# A minibinder against a DUF4352 domain-containing protein

The target is a DUF4352 domain-containing protein from an unclassified Arthrobacter.

Target sequence: MVKEIGETASQLTDPKSDTPTLTFKVTSIQPIKCDAPYATQPTGTIIGISLEVATTSTFSGPLTVNGEEGLISFDPYYWKGYAANGTRMNKIDSTAVQGCLSDESKILPSYIGKGEQLNGLVLLDVTSPSGEVSYDPSGGGGWVWKYPSA

Starting binder sequence: MRIIEKFVFRVPKEPYPLAARVLKRFFVRLPYPVWFKIEGVPEGDDIIITLRVEVEDDMDEETVREIVEALKEIKEDIEEFIRELEEVEERR

Here is the predicted structure of the unmutated complex.
């Protein structure tokens, strides 16, 4: 599903309701220059996806860790990248996206539960200066944005 | 609870807090319930990291096998990340 910057994406998790339990939007996708002392060399260019995420009190995601159930993640692992010609990028969750920023408070938390409202960055190591990125947590299709974009 | 994997890694002392934080992020890949614990013990200029992964005793064996296979990929990515941290440390 193709989305524009600032356009809300949503997911229902309650089949008895037409009210979304997860909403999110991408507000910008821009290159990032890593400034942390242990930043490693990227394969391509690091881009930052600015996300706003909200979940209702009835949201329940697919992840459970350390006893906490119903979580979801926007971790780089769940994203795909495509070059302008449609070629899938091999690996955009490279080690270089880890430890890139000295200010870790800018990074979106790894796990998101119910009743939350969050803002933050997801970092991807892309091999093309422009193209598409997709959040695809199920692996069978998701939401797509063109980058870079304001 | 039962342990289904135990990994041991070595990192330089200075980037250890970063390494420990990043190791936790790799668990987002597991769609099944797990418990993990990361412990670090100083050894010279390094920290020895022990990562233990546990599941409930009654988890079915096919699911355990799937988790163990996913952990192999996670281990490889952790090892690559640590190698890159070592390269940065050597250049400092």
């Amino acid at each position: 599903m193709v989305k524009e910057i600032g356009e809300t994406a949503s997911q229902l998790t309650d089949p008895k309701s037409d009210t979304p339990t997860l909403t999110f939007k991408v507000t910008s996708i821009q290159p990032i220059k890593c400034d942390a002392p242990y930043a490693t060399q990227p394969t391509g260019t690091i881009i930052g996806i600015s996300l706003e995420v909200a979940t209702t009190s009835t949201f329940s995601g697919p992840l459970t860790v350390n006893g906490e159930e119903g979580l979801i993640s926007f971790d780089p692992y769940y994203w795909k990248g495509y070059a302008a010609n449609g070629t899938r990028m091999n690996k955009i969750d490279s080690t270089a996206v880890q430890g890139c920023l000295s200010d870790e408070s800018k990074i979106l938390p790894s796990y998101i539960g119910k009743g939350e409202q969050l803002n933050g960055l997801v970092l991807l190591d892309v091999t093309s200066p422009s193209g598409e990125v997709s959040y695809d947590p199920s692996g069978g299709g998701g939401w797509v944005w063109k980058y870079p974009s304001a | 609870m039962r342990i289904i994997e135990k990994f041991v890694f070595r990192v330089p002392k200075e980037p250890y807090p970063l390494a420990a934080r990043v190791l936790k992020r790799f668990f987002v890949r597991l769609p099944y319930p797990v418990w993990f614990k990361i412990e670090g013990v100083p050894e010279g200029d390094d920290i020895i990291i022990t990562l233990r992964v546990e599941v409930e005793d009654d988890m079915d064996e096919e699911t355990v096998r799937e988790i163990v296979e996913a952990l192999k990929e996670i281990k490889e990515d952790i090892e690559e990340f640590i190698r890159e941290l070592e390269e940065v440390e050597e250049r400092r």

All structures here are computed models of the target–binder complex, and every binding outcome is a prediction drawn from them, not a measurement.

## The binder's first helix

The first mutant, Pro15Glu, is predicted to weaken binding greatly. Glutamate still lies against target Tyr38, as proline does, but binder Phe81 loses target Gln98 and binder Glu84 loses target Thr40. Replacing a rigid ring with a flexible acid may change how both helices sit. The starting binder remains the parent sequence, on which further mutations are made.

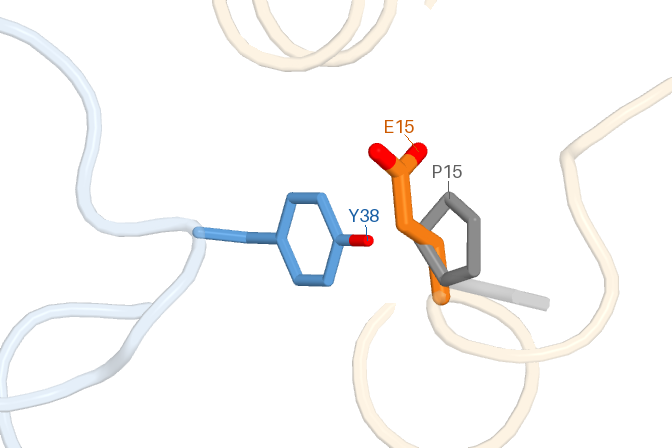
Pro15Glu beside target Tyr38, with the old side chain in gray, the new one in orange and the target in blue. Throughout, dashed lines are the polar contacts of just the one model drawn; some don't hold up in repeat predictions, and the text doesn't count them.

With Arg25Tyr, the modelled interaction gets much weaker. The arginine forms a salt bridge with target Asp75 and hydrogen bonds with target Gln98 and Ser110, whereas the mutant cannot be placed reliably. This polar patch probably favors a long, positive donor over a neutral ring, and arginine stays.

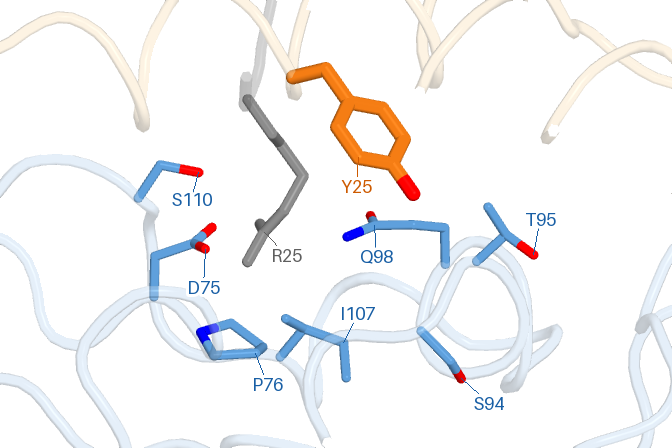
Arg25Tyr laid onto the parent's pose, near target Asp75, Gln98 and Ser110.

## The second helix and neighboring contacts

Leu18Arg/Phe36Glu/Glu80His/Glu84Lys sharply weakens predicted binding and is dropped. In the parent sequence, Leu18 rests on target Gly99, Phe36 on target Val65 and Asn66, and both glutamates meet target Thr95. The mutant has no dependable binding geometry. Charging hydrophobic contact residues is a plausible cost, although no single mutation can be blamed.

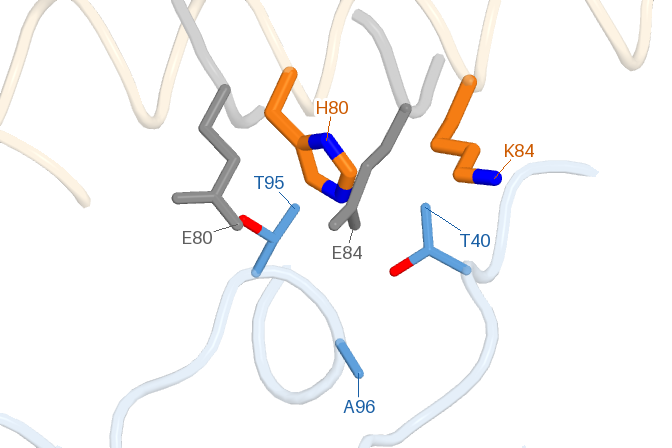
Glu84Lys and Glu80His with target Thr40, Thr95 and Ala96.

Phe27Met/Trp35Asn/Glu84Lys/Arg92Gln is predicted to strengthen binding and becomes the parent sequence. Met27 preserves the backbone hydrogen bond to target Tyr111, and Asn35 keeps target Asn66 while giving up Gly67. Lys84 still lies on target Thr40 and hydrogen bonds to Thr95, though no longer to Thr40. Gln92 only grazes target Tyr38, against which the arginine rests.

Elsewhere, binder Phe26 gains contact with target Gln98, while binder Arg21 loses its salt bridge to target Glu104 and binder Val88 leaves target Thr40. These mixed changes do not reveal the source of the gain, but they show that Lys84, shared with the previous mutant, can be accommodated.

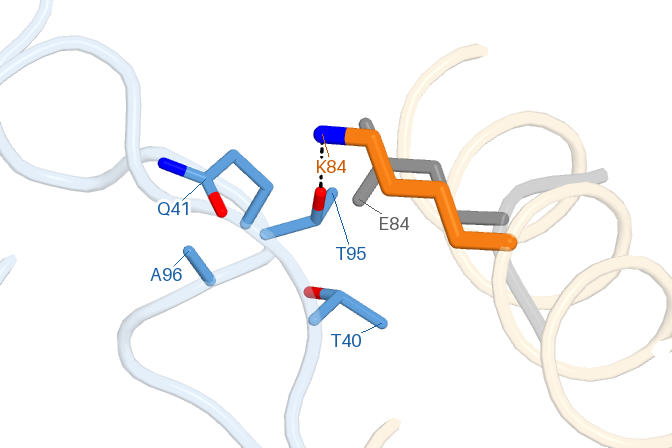
Glu84Lys among target Thr40, Gln41, Thr95 and Ala96.

## The target's tyrosines and the binder's periphery

Val28Thr makes the modelled interaction weaker, so valine is kept. It nestles among target Ser73, Asp75, Tyr78, Ser110 and Tyr111. Threonine adds a hydrogen bond to Asp75 but retains close packing only with Tyr111, and binder residues 27 and 28 lose their backbone hydrogen bonds to that tyrosine. A hydroxyl appears to be a poor substitute for a methyl group here.

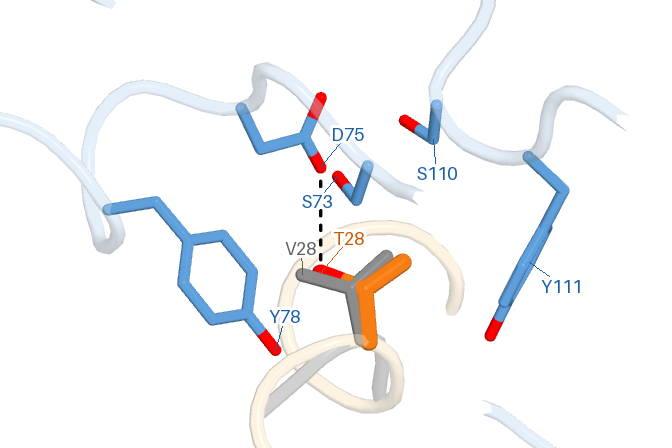
Val28Thr with target Ser73, Asp75, Tyr78, Ser110 and Tyr111.

Tyr32Gln/Lys84Glu/Leu85Val/Glu89Ala is predicted to weaken binding and is not carried forward. Gln32 gains a hydrogen bond to the backbone of target Thr64, and Glu84 maintains the one to target Thr95. However, the shorter Val85 no longer reaches target Tyr38, and Ala89 touches that ring without glutamate's hydrogen bond. A looser hold on Tyr38 may outweigh the gains.

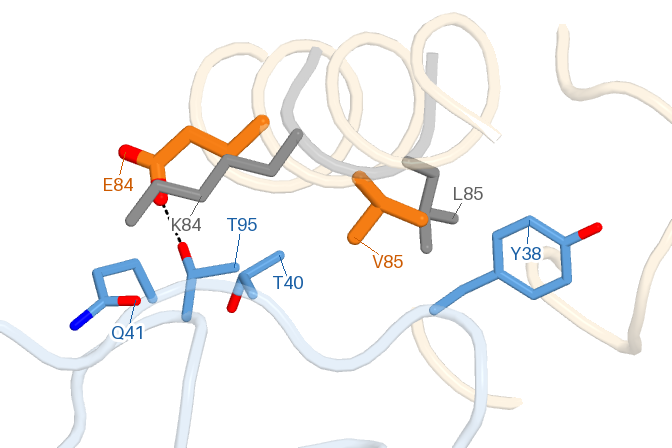
Lys84Glu and Leu85Val near target Tyr38, Thr40, Gln41 and Thr95.

With Thr63Asp, the modelled interaction gets stronger, and the mutation joins the parent sequence. Neither threonine nor aspartate makes a lasting target contact from this position in the second helix, so the contacts do not explain the gain. An effect on the helix itself or on overall charge is possible.

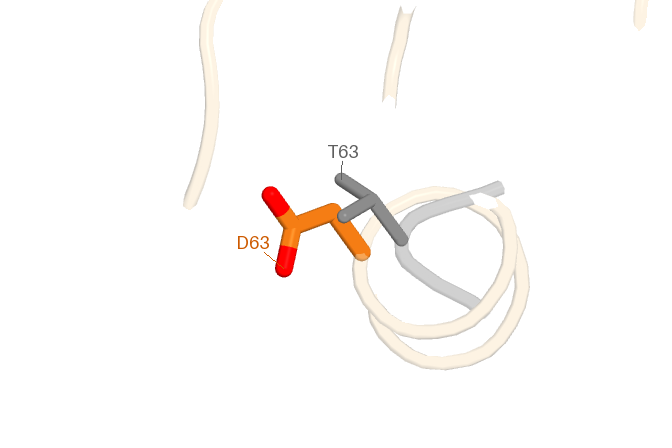
Thr63Asp, with no target residue close enough to be drawn.

## The binder's second strand and the end of its first helix

Arg29Glu/Leu30Ile/Phe36Val/Lys84Trp brings a large loss of predicted binding and is discarded. No trustworthy arrangement of the complex emerges, so the clues come from the parent. There, Arg29 lies against target Tyr77 and pairs with target Asp93, which glutamate would tend to repel. Valine also offers less surface than Phe36 to target Val65 and Asn66.

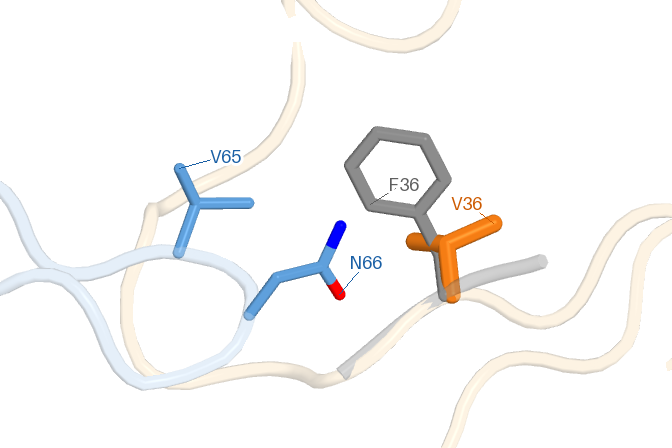
Phe36Val laid onto the parent's pose, beside target Val65 and Asn66.

Val34Ile leaves predicted binding essentially unchanged, and the parent sequence keeps valine. This strand residue retains its backbone pairing with target Asn66, extends the pairing to target Thr64 and adds contact with target Val65. The extra methylene is tolerated, but added contacts do not necessarily strengthen a modelled interaction.

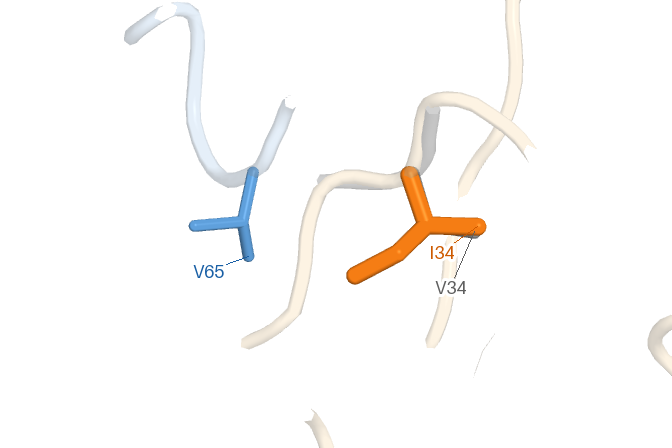
Val34Ile next to target Val65.

Val28Thr, now made in the parent carrying Asp63, again weakens the modelled interaction and is set aside. This time the backbone hydrogen bonds to target Tyr78 and Tyr111 survive, as does packing against target Ser110 and Tyr111. Common to both threonine mutants is a hydrogen bond to target Asp75 in place of packing against it. That bond may not repay the cost of removing water from the hydroxyl.

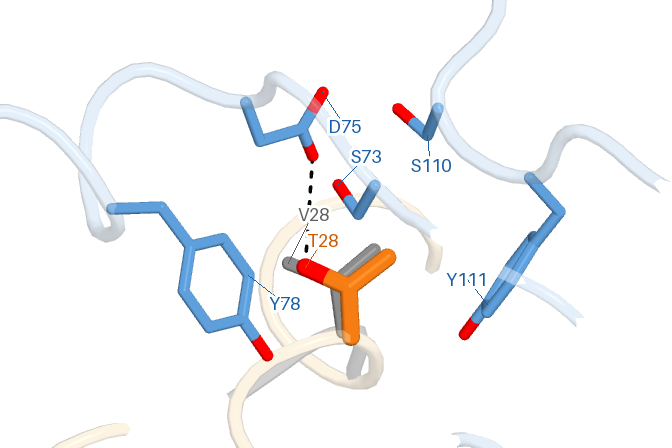
Val28Thr amid target Ser73, Asp75, Tyr78, Ser110 and Tyr111.

For Phe26Pro/Arg29Ala/Phe36Tyr/Asp77Glu, predicted binding is far weaker, and the parent sequence stands. The mutant's position on the target is uncertain. Alanine cannot reproduce the arginine's salt bridge to target Asp93, while proline removes the ring that meets target Gln98 and may distort the first helix. The two milder substitutions cannot be judged separately.

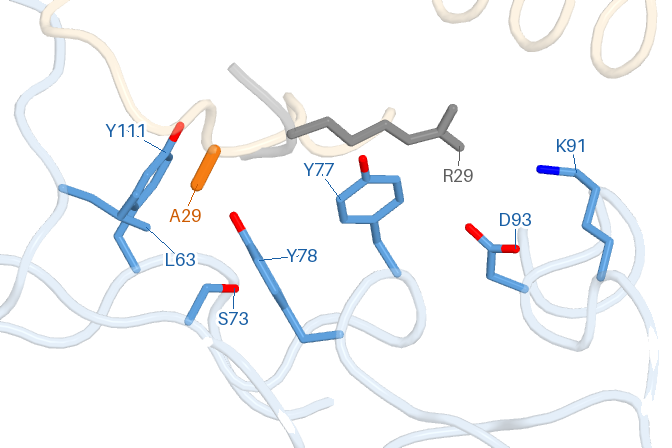
Arg29Ala laid onto the parent's pose, near target Tyr77, Lys91 and Asp93.

Arg21Tyr/Met27Phe/Asn35Gln/Asp77Asn makes the modelled interaction much weaker and is rejected. It yields no convincing complex. In the parent, Arg21 and Asn35 only brush the target and Met27 bonds through its backbone, whereas Asp77 forms a salt bridge with target Lys91. Neutralizing that acid is a reasonable suspect, though it is not tested alone.

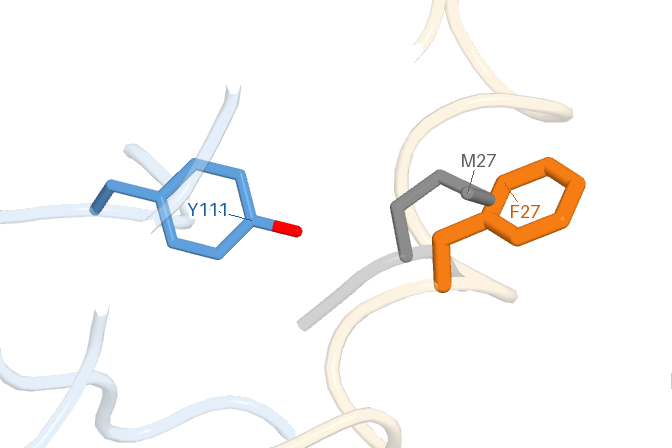
Met27Phe beside target Tyr111.

Pro15Leu/Val28Phe/Gly40Ala/Ala70Val is predicted to weaken binding severely and is not retained. Phe28 keeps the backbone hydrogen bond to target Tyr78 but loses the one to Tyr111, along with valine's packing against target Asp75 and Ser110. The ring may be too bulky for this site. Leu15 still touches target Tyr38, yet binder Glu14 loses its contact there and binder Glu89 its hydrogen bond. Binder positions 40 and 70 make no persistent contact before or after.

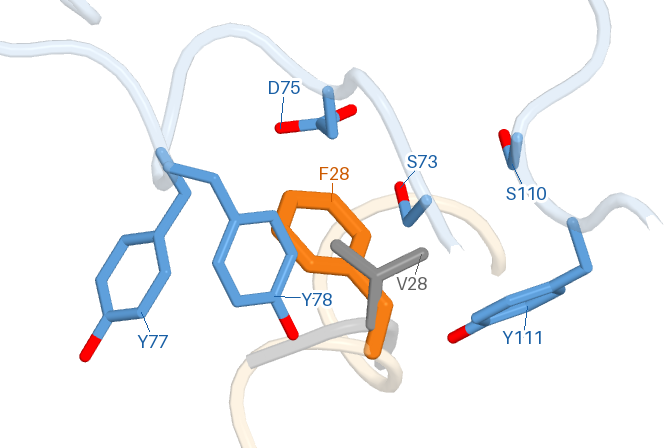
Val28Phe with target Asp75, Tyr77, Tyr78, Ser110 and Tyr111.

## Across the helices, loop and strand

Val22Ser/Arg29Tyr/Phe36His/Leu85Trp greatly weakens the modelled interaction, leaving the parent sequence in place. The mutant finds no well-defined placement. Tyrosine lacks the charge that pairs Arg29 with target Asp93, and serine and histidine put polar groups where Val22 meets target Gln98 and Phe36 meets target Val65. Tryptophan might also crowd target Tyr38.

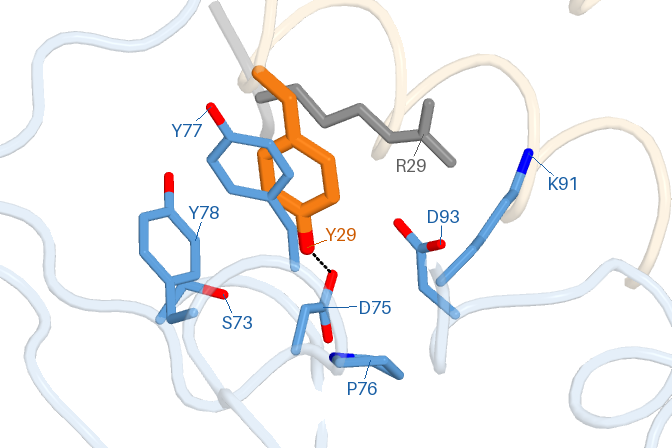
Arg29Tyr near target Tyr77, Tyr78, Lys91 and Asp93.

With Arg21Trp/Pro33Ile/Phe81Tyr/Glu89Arg, predicted binding falls steeply, and none of the mutations is kept. Ile33 loses the proline's contact with target Thr64, and Arg89 loses the glutamate's hold on target Tyr38. Tyr81 preserves packing against target Thr95 and Gln98, while Trp21 merely skims Gln98. Binder Glu14 and Phe26 also lose contacts, and binder Arg25 loses the salt bridge it makes to target Glu104 in the current parent. The cost seems to be spread across the interface.

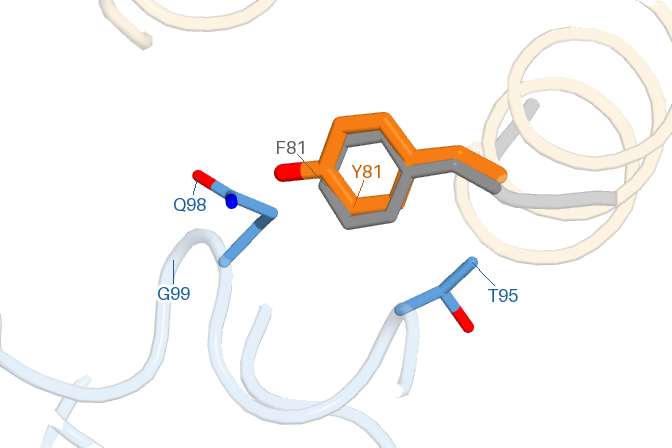
Phe81Tyr with target Thr95, Gln98 and Gly99.

Val28Phe/Asn35Trp/Asp77Glu/Lys84Glu is expected to bind far more weakly and is dropped. Its contacts cannot be assigned with confidence. Trp35 and Glu84 both fit in the starting binder, so suspicion falls more on the bulk of Phe28 near target Tyr78 and Tyr111, or on the longer acid opposite target Lys91.

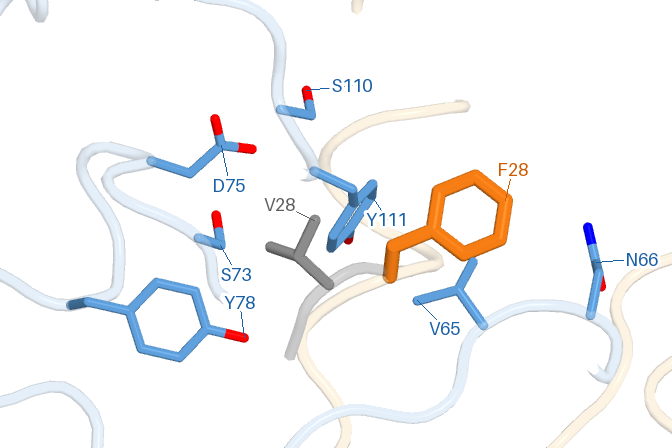
Val28Phe near target Val65, Asn66, Asp75, Tyr78 and Tyr111.

Arg25Phe/Tyr32Asp/Pro33Asp/Lys84Arg gives a much weaker modelled interaction and is not adopted. How it would sit on the target is unresolved. Phenylalanine can replace neither the arginine's hydrogen bond to target Gln98 nor its salt bridge to target Glu104, echoing Arg25Tyr. The aspartates may also disturb the binder loop beside target Thr64.

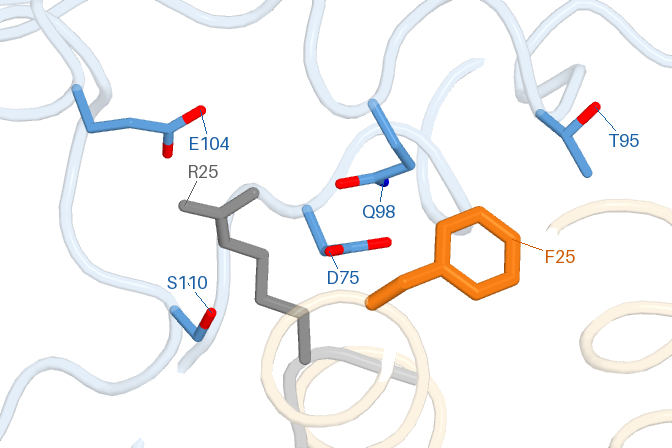
Arg25Phe laid onto the parent's pose, near target Asp75, Gln98, Glu104 and Ser110.

Arg29Glu/Val34Ile/Phe36Leu/Leu85Phe is predicted to weaken binding greatly and is discarded. The model offers no secure orientation for it. Since Val34Ile alone is neutral, likelier causes are the reversed charge facing target Asp93, the loss of the ring on target Val65 and Asn66, or added bulk against target Tyr38.

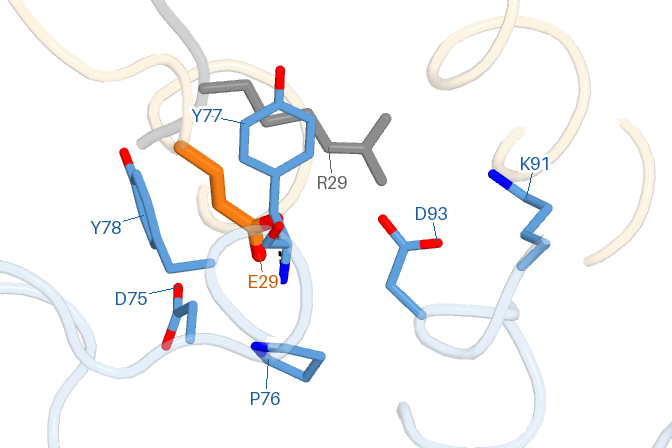
Arg29Glu with target Asp75, Tyr77, Lys91 and Asp93.

## The whole interface

The design with the strongest predicted binding carries Phe27Met/Trp35Asn/Thr63Asp/Glu84Lys/Arg92Gln relative to the start.

Final binder sequence: MRIIEKFVFRVPKEPYPLAARVLKRFMVRLPYPVNFKIEGVPEGDDIIITLRVEVEDDMDEEDVREIVEALKEIKEDIEEFIRKLEEVEERQ

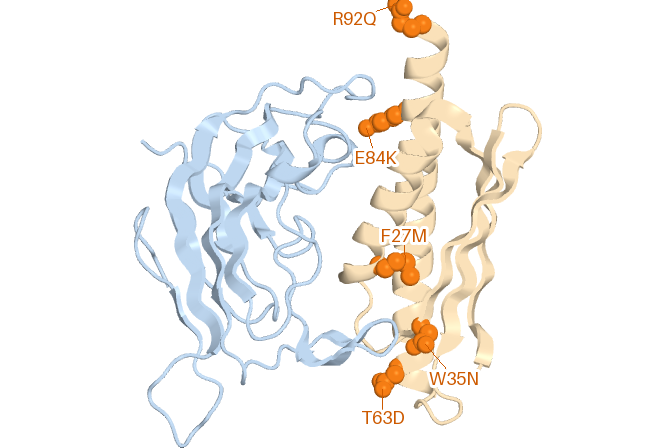
The final complex, with the target in pale blue, the binder in pale orange and the side chains that differ from the start as orange spheres.

The predictions favor a first helix that presents proline at position 15 to target Tyr38, arginine at 25 to target Gln98 and a nearby acid, and a compact, nonpolar valine at 28, whose backbone bonds to target Tyr78 and Tyr111. Single mutations support each of these preferences.

Combined mutations suggest, less firmly, keeping the complementary charges of binder Arg29 and Asp77 opposite target Asp93 and Lys91. They also favor binder Pro33 and Phe36 along target Thr64 to Asn66, and the nonpolar Leu85 and hydrogen-bonding Glu89 of the binder against target Tyr38. Binder position 34 pairs through its backbone and accepts valine or isoleucine.

The changes to avoid are an acid at binder position 15, an aromatic ring at 25, a hydroxyl or probably a large ring at 28, and probably any loss of the charges at 29 and 77. The predicted gains leave all these positions intact. They come from a group of mutations whose individual effects are unresolved, and from an aspartate at 63 that has no steady contact with the target.